The target is an N-acetyltransferase domain-containing protein from Peptoniphilus.

Target sequence: MRGFFIGYKDTKQKRKEKLMNIQNDGKQFYVGDASDPKAFLAYEYVDEHTVRAYHTVTKKEMQGQGMAWKLYAAFMDFVKKENLKVRPDCSYVKKKMEASEEDRPYLAE

Starting nanobody (VHH), numbered sequentially rather than by an antibody scheme: QVQLQESGGGLVQAGGSLRLSCAVSGISISNYHMYWYRQAPGKQRELVAIITRGGTTIYADSAKGRFTISRDNTKNTVYLQMDNLKPEDTAVYYCNAHREIENYWGQGTQVTVSS

This is the structural model for those sequences.
């Protein structure tokens, strides 16, 4: 399956820089190529004020770098900036939000 | 199988308007979140607008106030009305249907806005 995701065709140096950067394409926070990310946190809008976080994956090649936490942190920064509520349909996100005094108020009812 | 076909792109003067259409076959869009993305030369593809299966619309900052996404489930078609177009809106525009692991893309339609 060929997509129109561009990042993986960059030079080797630009590819390494993209793998270190967390991006948001409106469906996921991810590193690497959007069509086949090395790690991601998937989300979707439930309504104008609420998103559900439903899946988090870190491939073995990215493990040991705190990637799940970094993706979670980027996601919560977005949630706070946009003043959203979160339905944590992913156990990782649910545990992180419930354990954080700062993040807990963003849990959706 | 599943096919998303964008149309309505073209060349337009700055300040003008275009209406993009995305005709879908092989699935019923009523069950999918529908998206418009765009990609300008040398740039990463970026989100433009979302319309959820429930009809909620979400816009990127660059599109707010100028673009309107809509859907017609009876025609299985999604639209992007683009008003007050600017040269920086020049890009290939892609339609996307998404539900869980299902992720379908169109081939894109070129929009070129001249100054």
């Amino acid at each position: 399956m060929r997509g129109f995701f561009i990042g993986y065709k960059d030079t080797k140096q630009k590819r390494k820089e993209k793998l270190m950067n967390i991006q948001n394409d409106g469906k996921q926070f991810y590193v690497g190529d959007a069509s086949d990310p090395k790690a991601f946190l998937a989300y979707e809008y439930v309504d104008e004020h609420t998103v559900r976080a439903y899946h988090t994956v870190t491939k073995k090649e990215m493990q040991g770098q705190g990637m799940a936490w970094k993706l979670y942190a980027a996601f919560m920064d977005f949630v706070k900036k946009e003043n959203l509520k979160v339905r944590p349909d992913c156990s990782y996100v649910k545990k992180k939000m419930e354990a954080s005094e700062e993040d807990r108020p963003y849990l959706a009812e | 199988q599943v096919q998303l076909q964008e149309s309505g792109g073209g060349l337009v003067q700055a300040g003008g308007s275009l209406r993009l259409s995305c005709a879908v076959s092989g699935i019923s869009i009523s069950n999918y979140h529908m998206y418009w993305y765009r990609q300008a030369p040398g740039k990463q593809r970026e989100l433009v607008a979302i319309i959820t299966r429930g009809g909620t619309t979400i816009y990127a900052d660059s599109a707010k106030g100028r673009f309107t996404i809509s859907r017609d489930n009876t025609k299985n078609t999604v639209y992007l009305q683009m008003d007050n177009l600017k040269p920086e809106d020049t890009a290939v525009y892609y339609c996307n249907a998404h539900r869980e692991i299902e992720n379908y893309w169109g081939q894109g339609t070129q929009v070129t806005v001249s100054s």

All structures and effects described here are computed predictions, plausible but not checked by experiment.

## Trial 1: Asn103 to Tyr

The starting nanobody is the first template, the best design so far on which each substitution is made. Its CDR3 residue Asn103, which hydrogen-bonds to Lys27 in a target loop, changes to Tyr.

The result is a large predicted loss. The variant has no reliable modelled pose, so its contacts are unknown. Possibly the bulky ring cannot reproduce the hydrogen bond that the compact amide accepts from the lysine.

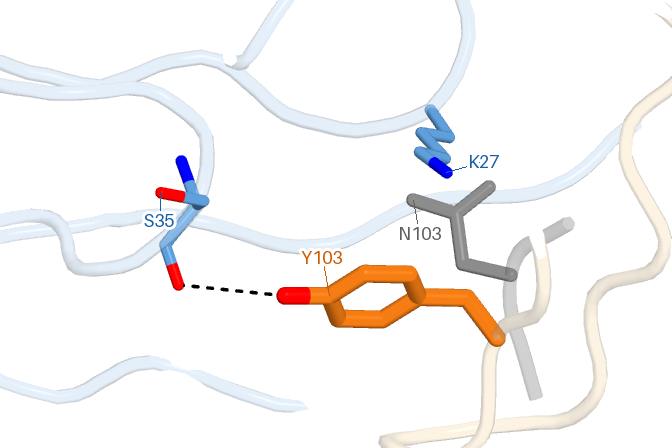
Asn103 to Tyr, with the old side chain in gray, the new one in orange, and target Lys27 and Ser35 in blue. Dashes in these pictures mark polar contacts in a single prediction; the text goes by what most predictions agree on, which may be fewer bonds.

## Trial 2: Tyr35 to Val

In the binder's CDR1, Tyr35 rests against target Lys27. Changing it to Val is predicted to weaken binding sharply, and the nanobody can no longer be placed with confidence. A short, branched side chain probably cannot cover the lysine as the ring does.

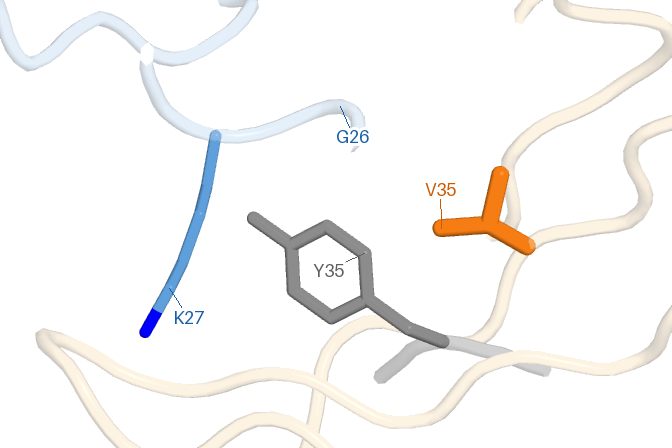
Tyr35 to Val, shown with target Gly26 and Lys27.

## Trial 3: Ile58 to Leu

Binder Ile58, in CDR2, lies against target Tyr45 and Glu48 and is replaced by its isomer Leu. The predicted effect is strongly negative. No dependable complex emerges to explain this, but since size and hydrophobicity hardly change, the position of the branch may matter.

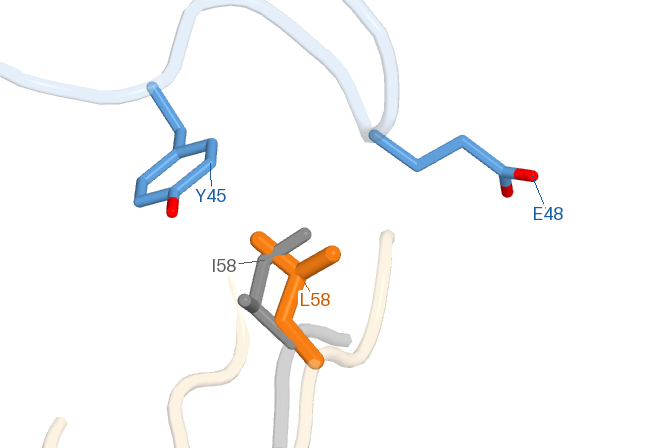
Ile58 to Leu, shown with target Tyr45 and Glu48.

## Trial 4: Tyr35 to Asp

Binder Tyr35 to Asp exchanges the ring beside target Lys27 for a short acidic side chain. This is expected to hurt badly, and it leaves the binding mode uncertain. Although Asp could in principle pair with lysine, an opposite charge seems to be no substitute for the tyrosine's reach and packing surface.

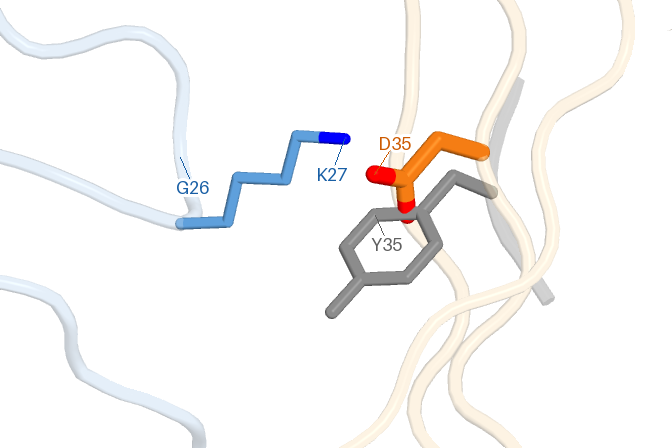
Tyr35 to Asp, shown with target Gly26 and Lys27.

## Trial 5: Tyr35 to Trp

Binder Tyr35 to Trp enlarges the aromatic group that contacts target Lys27. The substitution is predicted to be deleterious. The nanobody adopts a different pose, with Trp35 against target Trp69 and Lys70. The indole may fit poorly at the original site, and its new contacts do not appear to compensate.

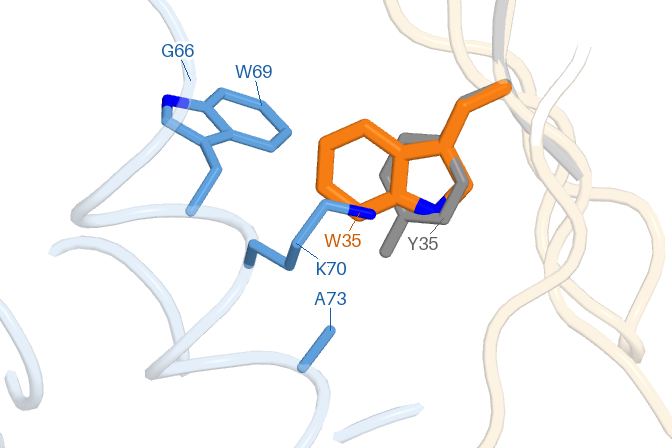
Tyr35 to Trp, with the old binder laid onto the new pose and target Gly66, Trp69, Lys70 and Ala73 drawn.

## Trial 6: Asn96 to Ala

Asn96, in the binder's CDR3, hydrogen-bonds to target Lys27. Trimming it to Ala gives a predicted loss.

Ala96 makes no consistent contact, and the pose shifts. Target Lys27 also loses its packing with binder Tyr37 and its hydrogen bond with binder Asn103, while binder Glu100 gains a backbone hydrogen bond to target Tyr54. This suggests that Asn96 helps hold the lysine in place among its other partners.

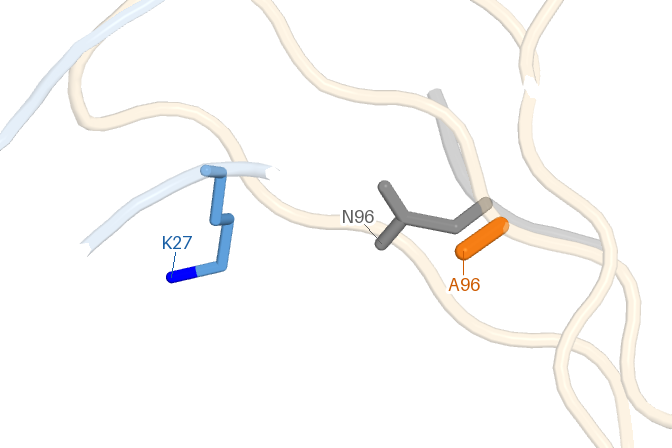
Asn96 to Ala, shown with target Lys27.

## Trial 7: Asn96 to Ser

Binder Asn96 to Ser puts a hydroxyl in place of the amide that bonds to target Lys27. Binding is predicted to weaken.

Ser96 keeps a hydrogen bond to the lysine, but the pose again shifts, and binder Glu100 again gains a backbone hydrogen bond to target Tyr54. The length and geometry of Asn probably matter beyond the simple presence of a bond.

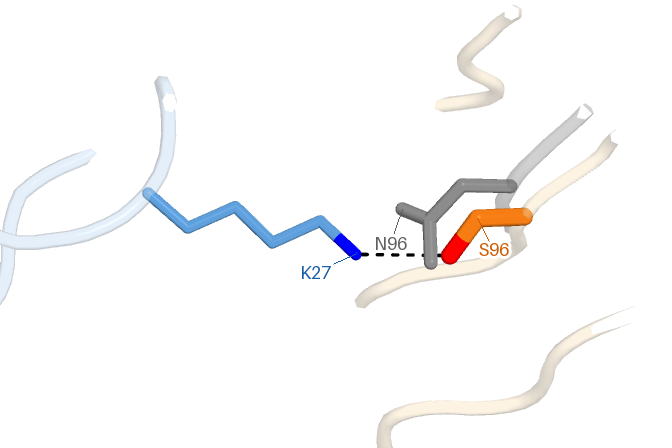
Asn96 to Ser, shown with target Lys27.

## Trial 8: His33 to Phe

Binder His33, in CDR1, meets a target strand, where it packs against Glu44 and hydrogen-bonds to both that residue and the backbone of Tyr45. Replacing it with Phe is predicted to be highly deleterious. No convincing pose is found. Phe can make neither hydrogen bond, and it would likely press a larger, nonpolar ring against polar groups.

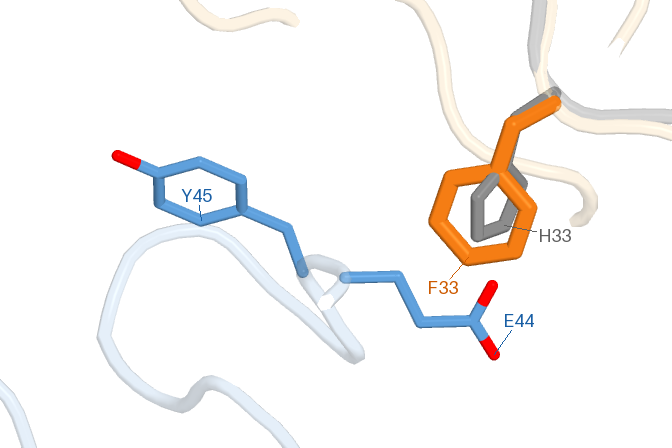
His33 to Phe, shown with target Glu44 and Tyr45.

## Trial 9: Ile50 to Pro

Ile50, a binder CDR2 residue in contact with target Tyr45, becomes Pro. The predicted effect is negative. The nanobody docks differently, with Pro50 only grazing target Trp69. Lost hydrophobic packing against the tyrosine is a likely cause, and proline may also disturb the local backbone.

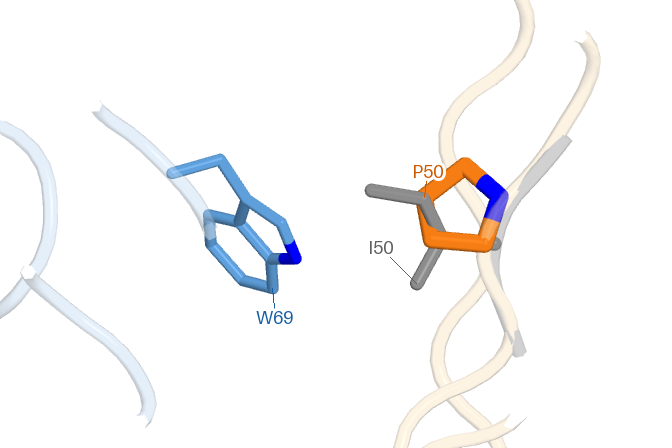
Ile50 to Pro, with the old binder laid onto the new pose and target Trp69 drawn.

## Trial 10: Ile58 to Ala

Binder Ile58 to Ala removes most of the side chain that touches target Tyr45 and Glu48. The change is expected to hurt. The complex takes another arrangement, in which Ala58 has no stable target partner. A methyl group is presumably too small to supply the fit that Ile provides.

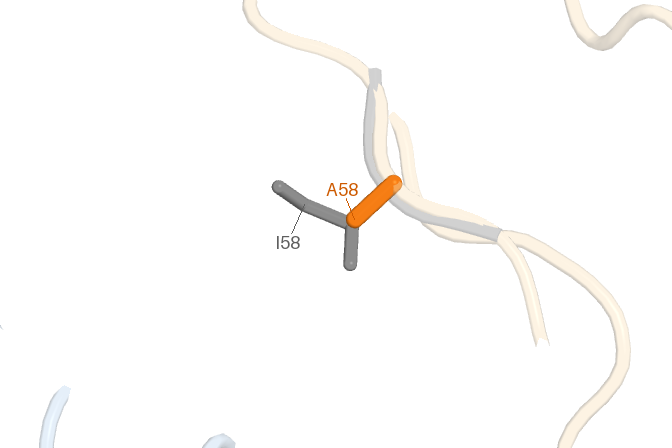
Ile58 to Ala, with the old binder laid onto the new pose and no target residue near enough to draw.

## Trial 11: Tyr35 to Phe

Binder Tyr35 to Phe keeps the ring that lies against target Lys27 and removes only its hydroxyl. A large predicted loss follows, with no trustworthy pose. The hydroxyl appears to matter, but the template's contacts do not show why, as it makes no evident hydrogen bond to the target.

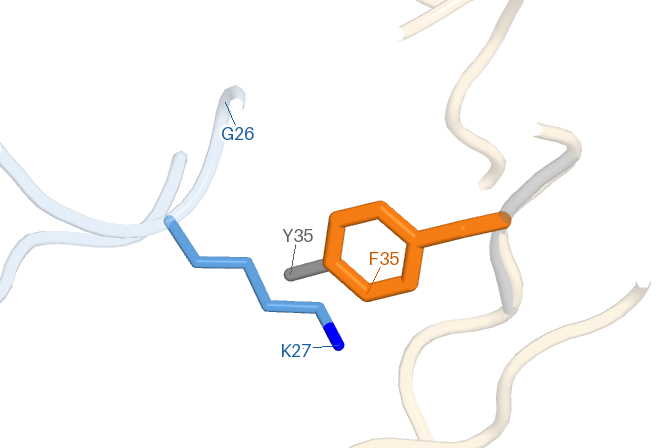
Tyr35 to Phe, with the variant laid onto the template's pose and target Gly26 and Lys27 drawn.

## Trial 12: His33 to Asn

Binder His33 to Asn places a smaller polar group at the position that hydrogen-bonds to target Glu44 and the Tyr45 backbone. This is predicted to strengthen binding, and the variant becomes the template.

Asn33 makes only light contact with those two residues, so the contacts do not explain the gain. Taken together with Phe, the result may mean that a compact polar side chain sits more comfortably against this strand than a ring does.

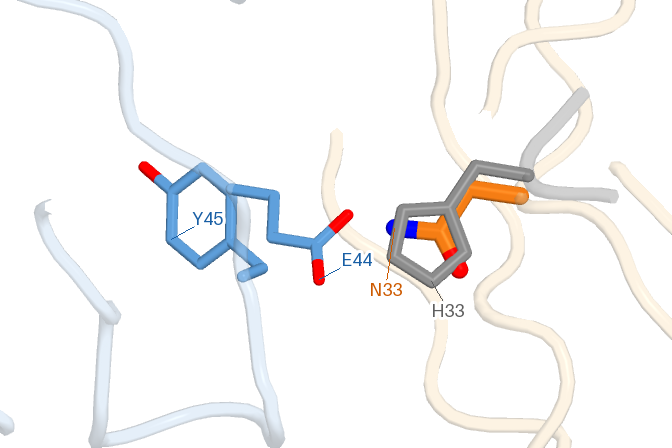
His33 to Asn, shown with target Glu44 and Tyr45.

## Trial 13: Ile58 to Ser

In the template, which now carries Asn33, Ile58 packs against target Tyr45. Substituting Ser has a strongly negative predicted effect, and the nanobody's placement becomes unreliable. A small polar group is probably a poor partner for the aromatic ring. Along with Leu and Ala, this points to a preference for the particular shape of Ile.

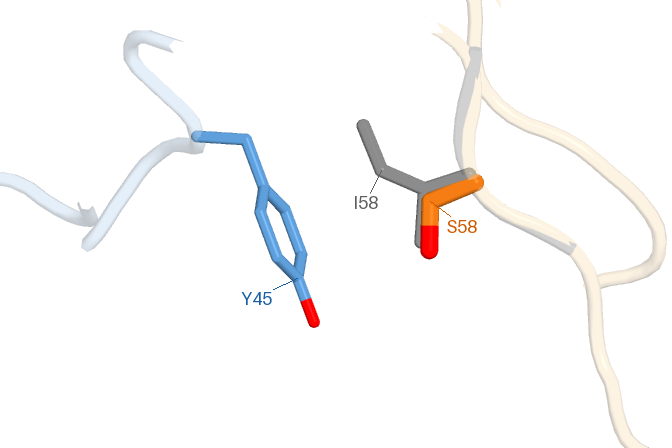
Ile58 to Ser, with the variant laid onto the template's pose and target Tyr45 drawn.

## Trial 14: Ile50 to Gly

Binder Ile50 to Gly deletes another side chain that rests on target Tyr45. Binding is predicted to weaken greatly, and no well-defined complex remains. As with Pro, the likely cost is lost packing around the tyrosine, here perhaps compounded by a more flexible backbone.

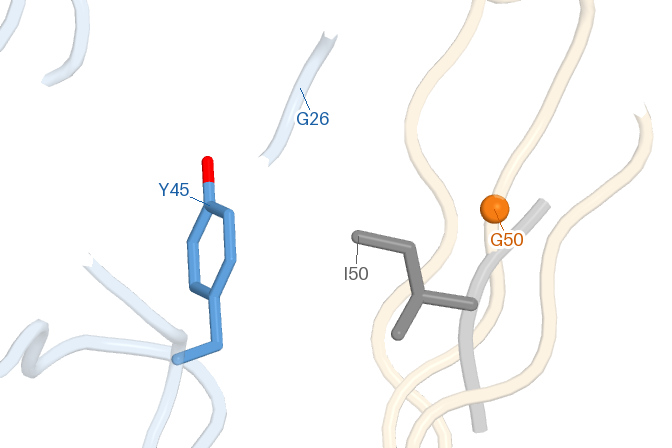
Ile50 to Gly, shown with target Gly26 and Tyr45.

## Trial 15: Thr56 to Ile

Thr56, in the binder's CDR2, sits against target Asp47 and Glu48. Its replacement by Ile is predicted to be deleterious.

Ile56 touches the same two residues. Elsewhere, binder Glu100 loses its packing with target Tyr54 and comes close to the like charge of target Glu44. A larger side chain without a hydroxyl probably suits the acidic patch less well, and repulsion between the glutamates may add to the cost.

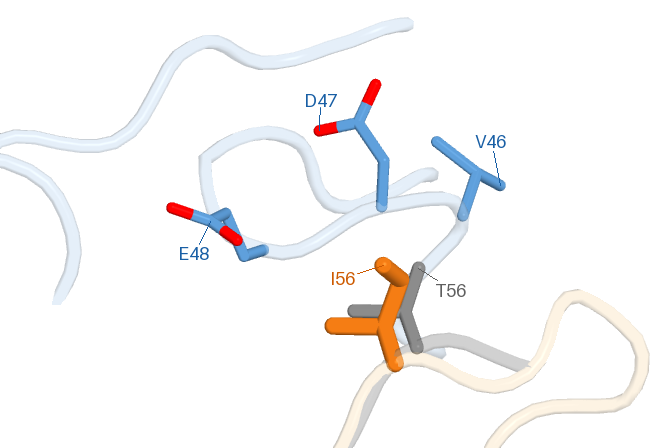
Thr56 to Ile, shown with target Val46, Asp47 and Glu48.

## Trial 16: Tyr35 to His

Binder Tyr35 to His offers target Lys27 a smaller, more polar ring to lie against. It is expected to hurt severely.

His35 still packs against the lysine, and binder Glu100 gains a backbone hydrogen bond to target Tyr54, so the contacts do not account for the loss. Since Val, Asp, Trp and Phe also fall short, the position may need both the dimensions and the hydroxyl of Tyr.

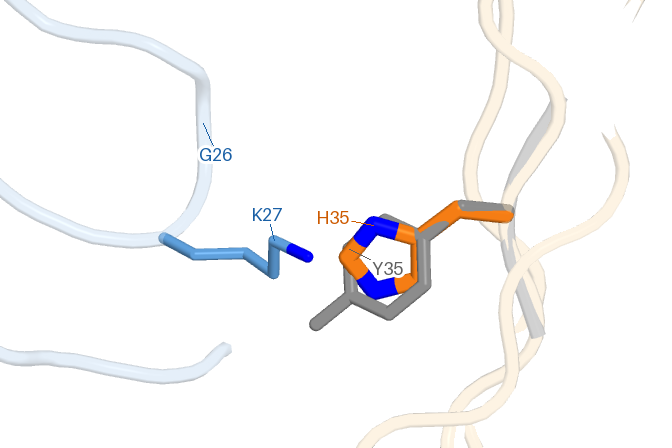
Tyr35 to His, shown with target Gly26 and Lys27.

## Trial 17: Thr56 to Ser

Binder Thr56 to Ser removes a methyl group and keeps the hydroxyl at the position touching target Asp47 and Glu48. The outcome is a large predicted gain, and the substitution is carried forward.

Ser56 packs against Asp47 alone, while binder Ile58 regains the contact with target Glu48 that it has in the starting design. With Ser ahead of Thr and Thr ahead of Ile, less nonpolar bulk plausibly lets CDR2 settle better against this acidic patch.

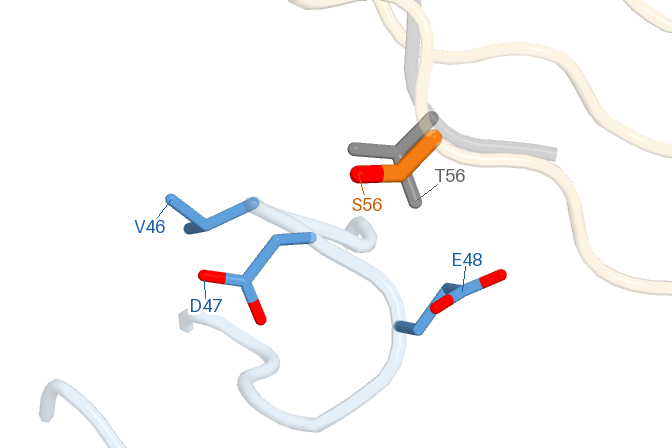
Thr56 to Ser, shown with target Val46, Asp47 and Glu48.

## The best design

The best design combines His33 to Asn with Thr56 to Ser. It represents a large predicted gain over the start, and its interface is modelled with confidence.

Final sequence: QVQLQESGGGLVQAGGSLRLSCAVSGISISNYNMYWYRQAPGKQRELVAIITRGGSTIYADSAKGRFTISRDNTKNTVYLQMDNLKPEDTAVYYCNAHREIENYWGQGTQVTVSS

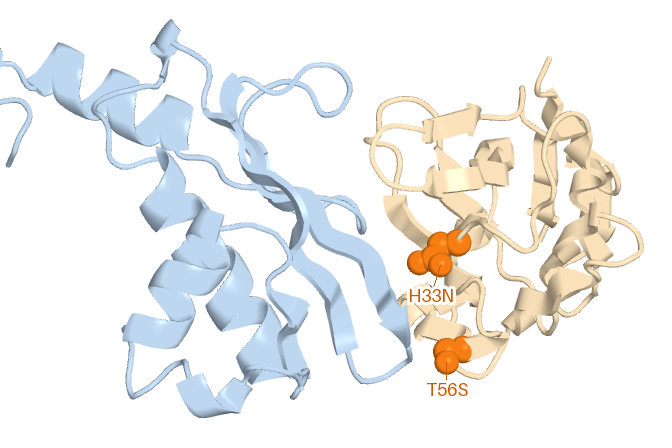
The whole final complex, with the target in pale blue, the binder in pale orange, and the substituted side chains Asn33 and Ser56 as orange spheres.

## What this target wants from a binder

The predictions favor a binder that surrounds target Lys27 with rings and amides. Binder Tyr35, Tyr37 and His98 pack against it, while Asn96 and Asn103 supply hydrogen bonds. They also favor hydrophobic packing around target Tyr45, provided by binder Ile50 and Ile58 alongside Thr52.

Small polar side chains are preferred at two binder positions. Ser56 lies against target Asp47, and Asn33 hydrogen-bonds to the backbone of target Tyr45 in the final model.

That model also has salt bridges from binder Arg53 to target Glu44 and from binder Glu100 to target Arg52. Binder His98 and Glu100 contact target Tyr54, and the framework residues Gln44 and Tyr37 hydrogen-bond to target Gln23 and the Asp25 backbone, respectively. These binder positions, like Thr52, are not varied, so their importance is untested.

The predictions argue against nonpolar bulk at binder positions 33 and 56, a shorter side chain at 96 and a large ring at 103. They also disfavor every replacement tried for binder Tyr35, Ile50 and Ile58, including ones as conservative as Tyr35 to Phe and Ile58 to Leu.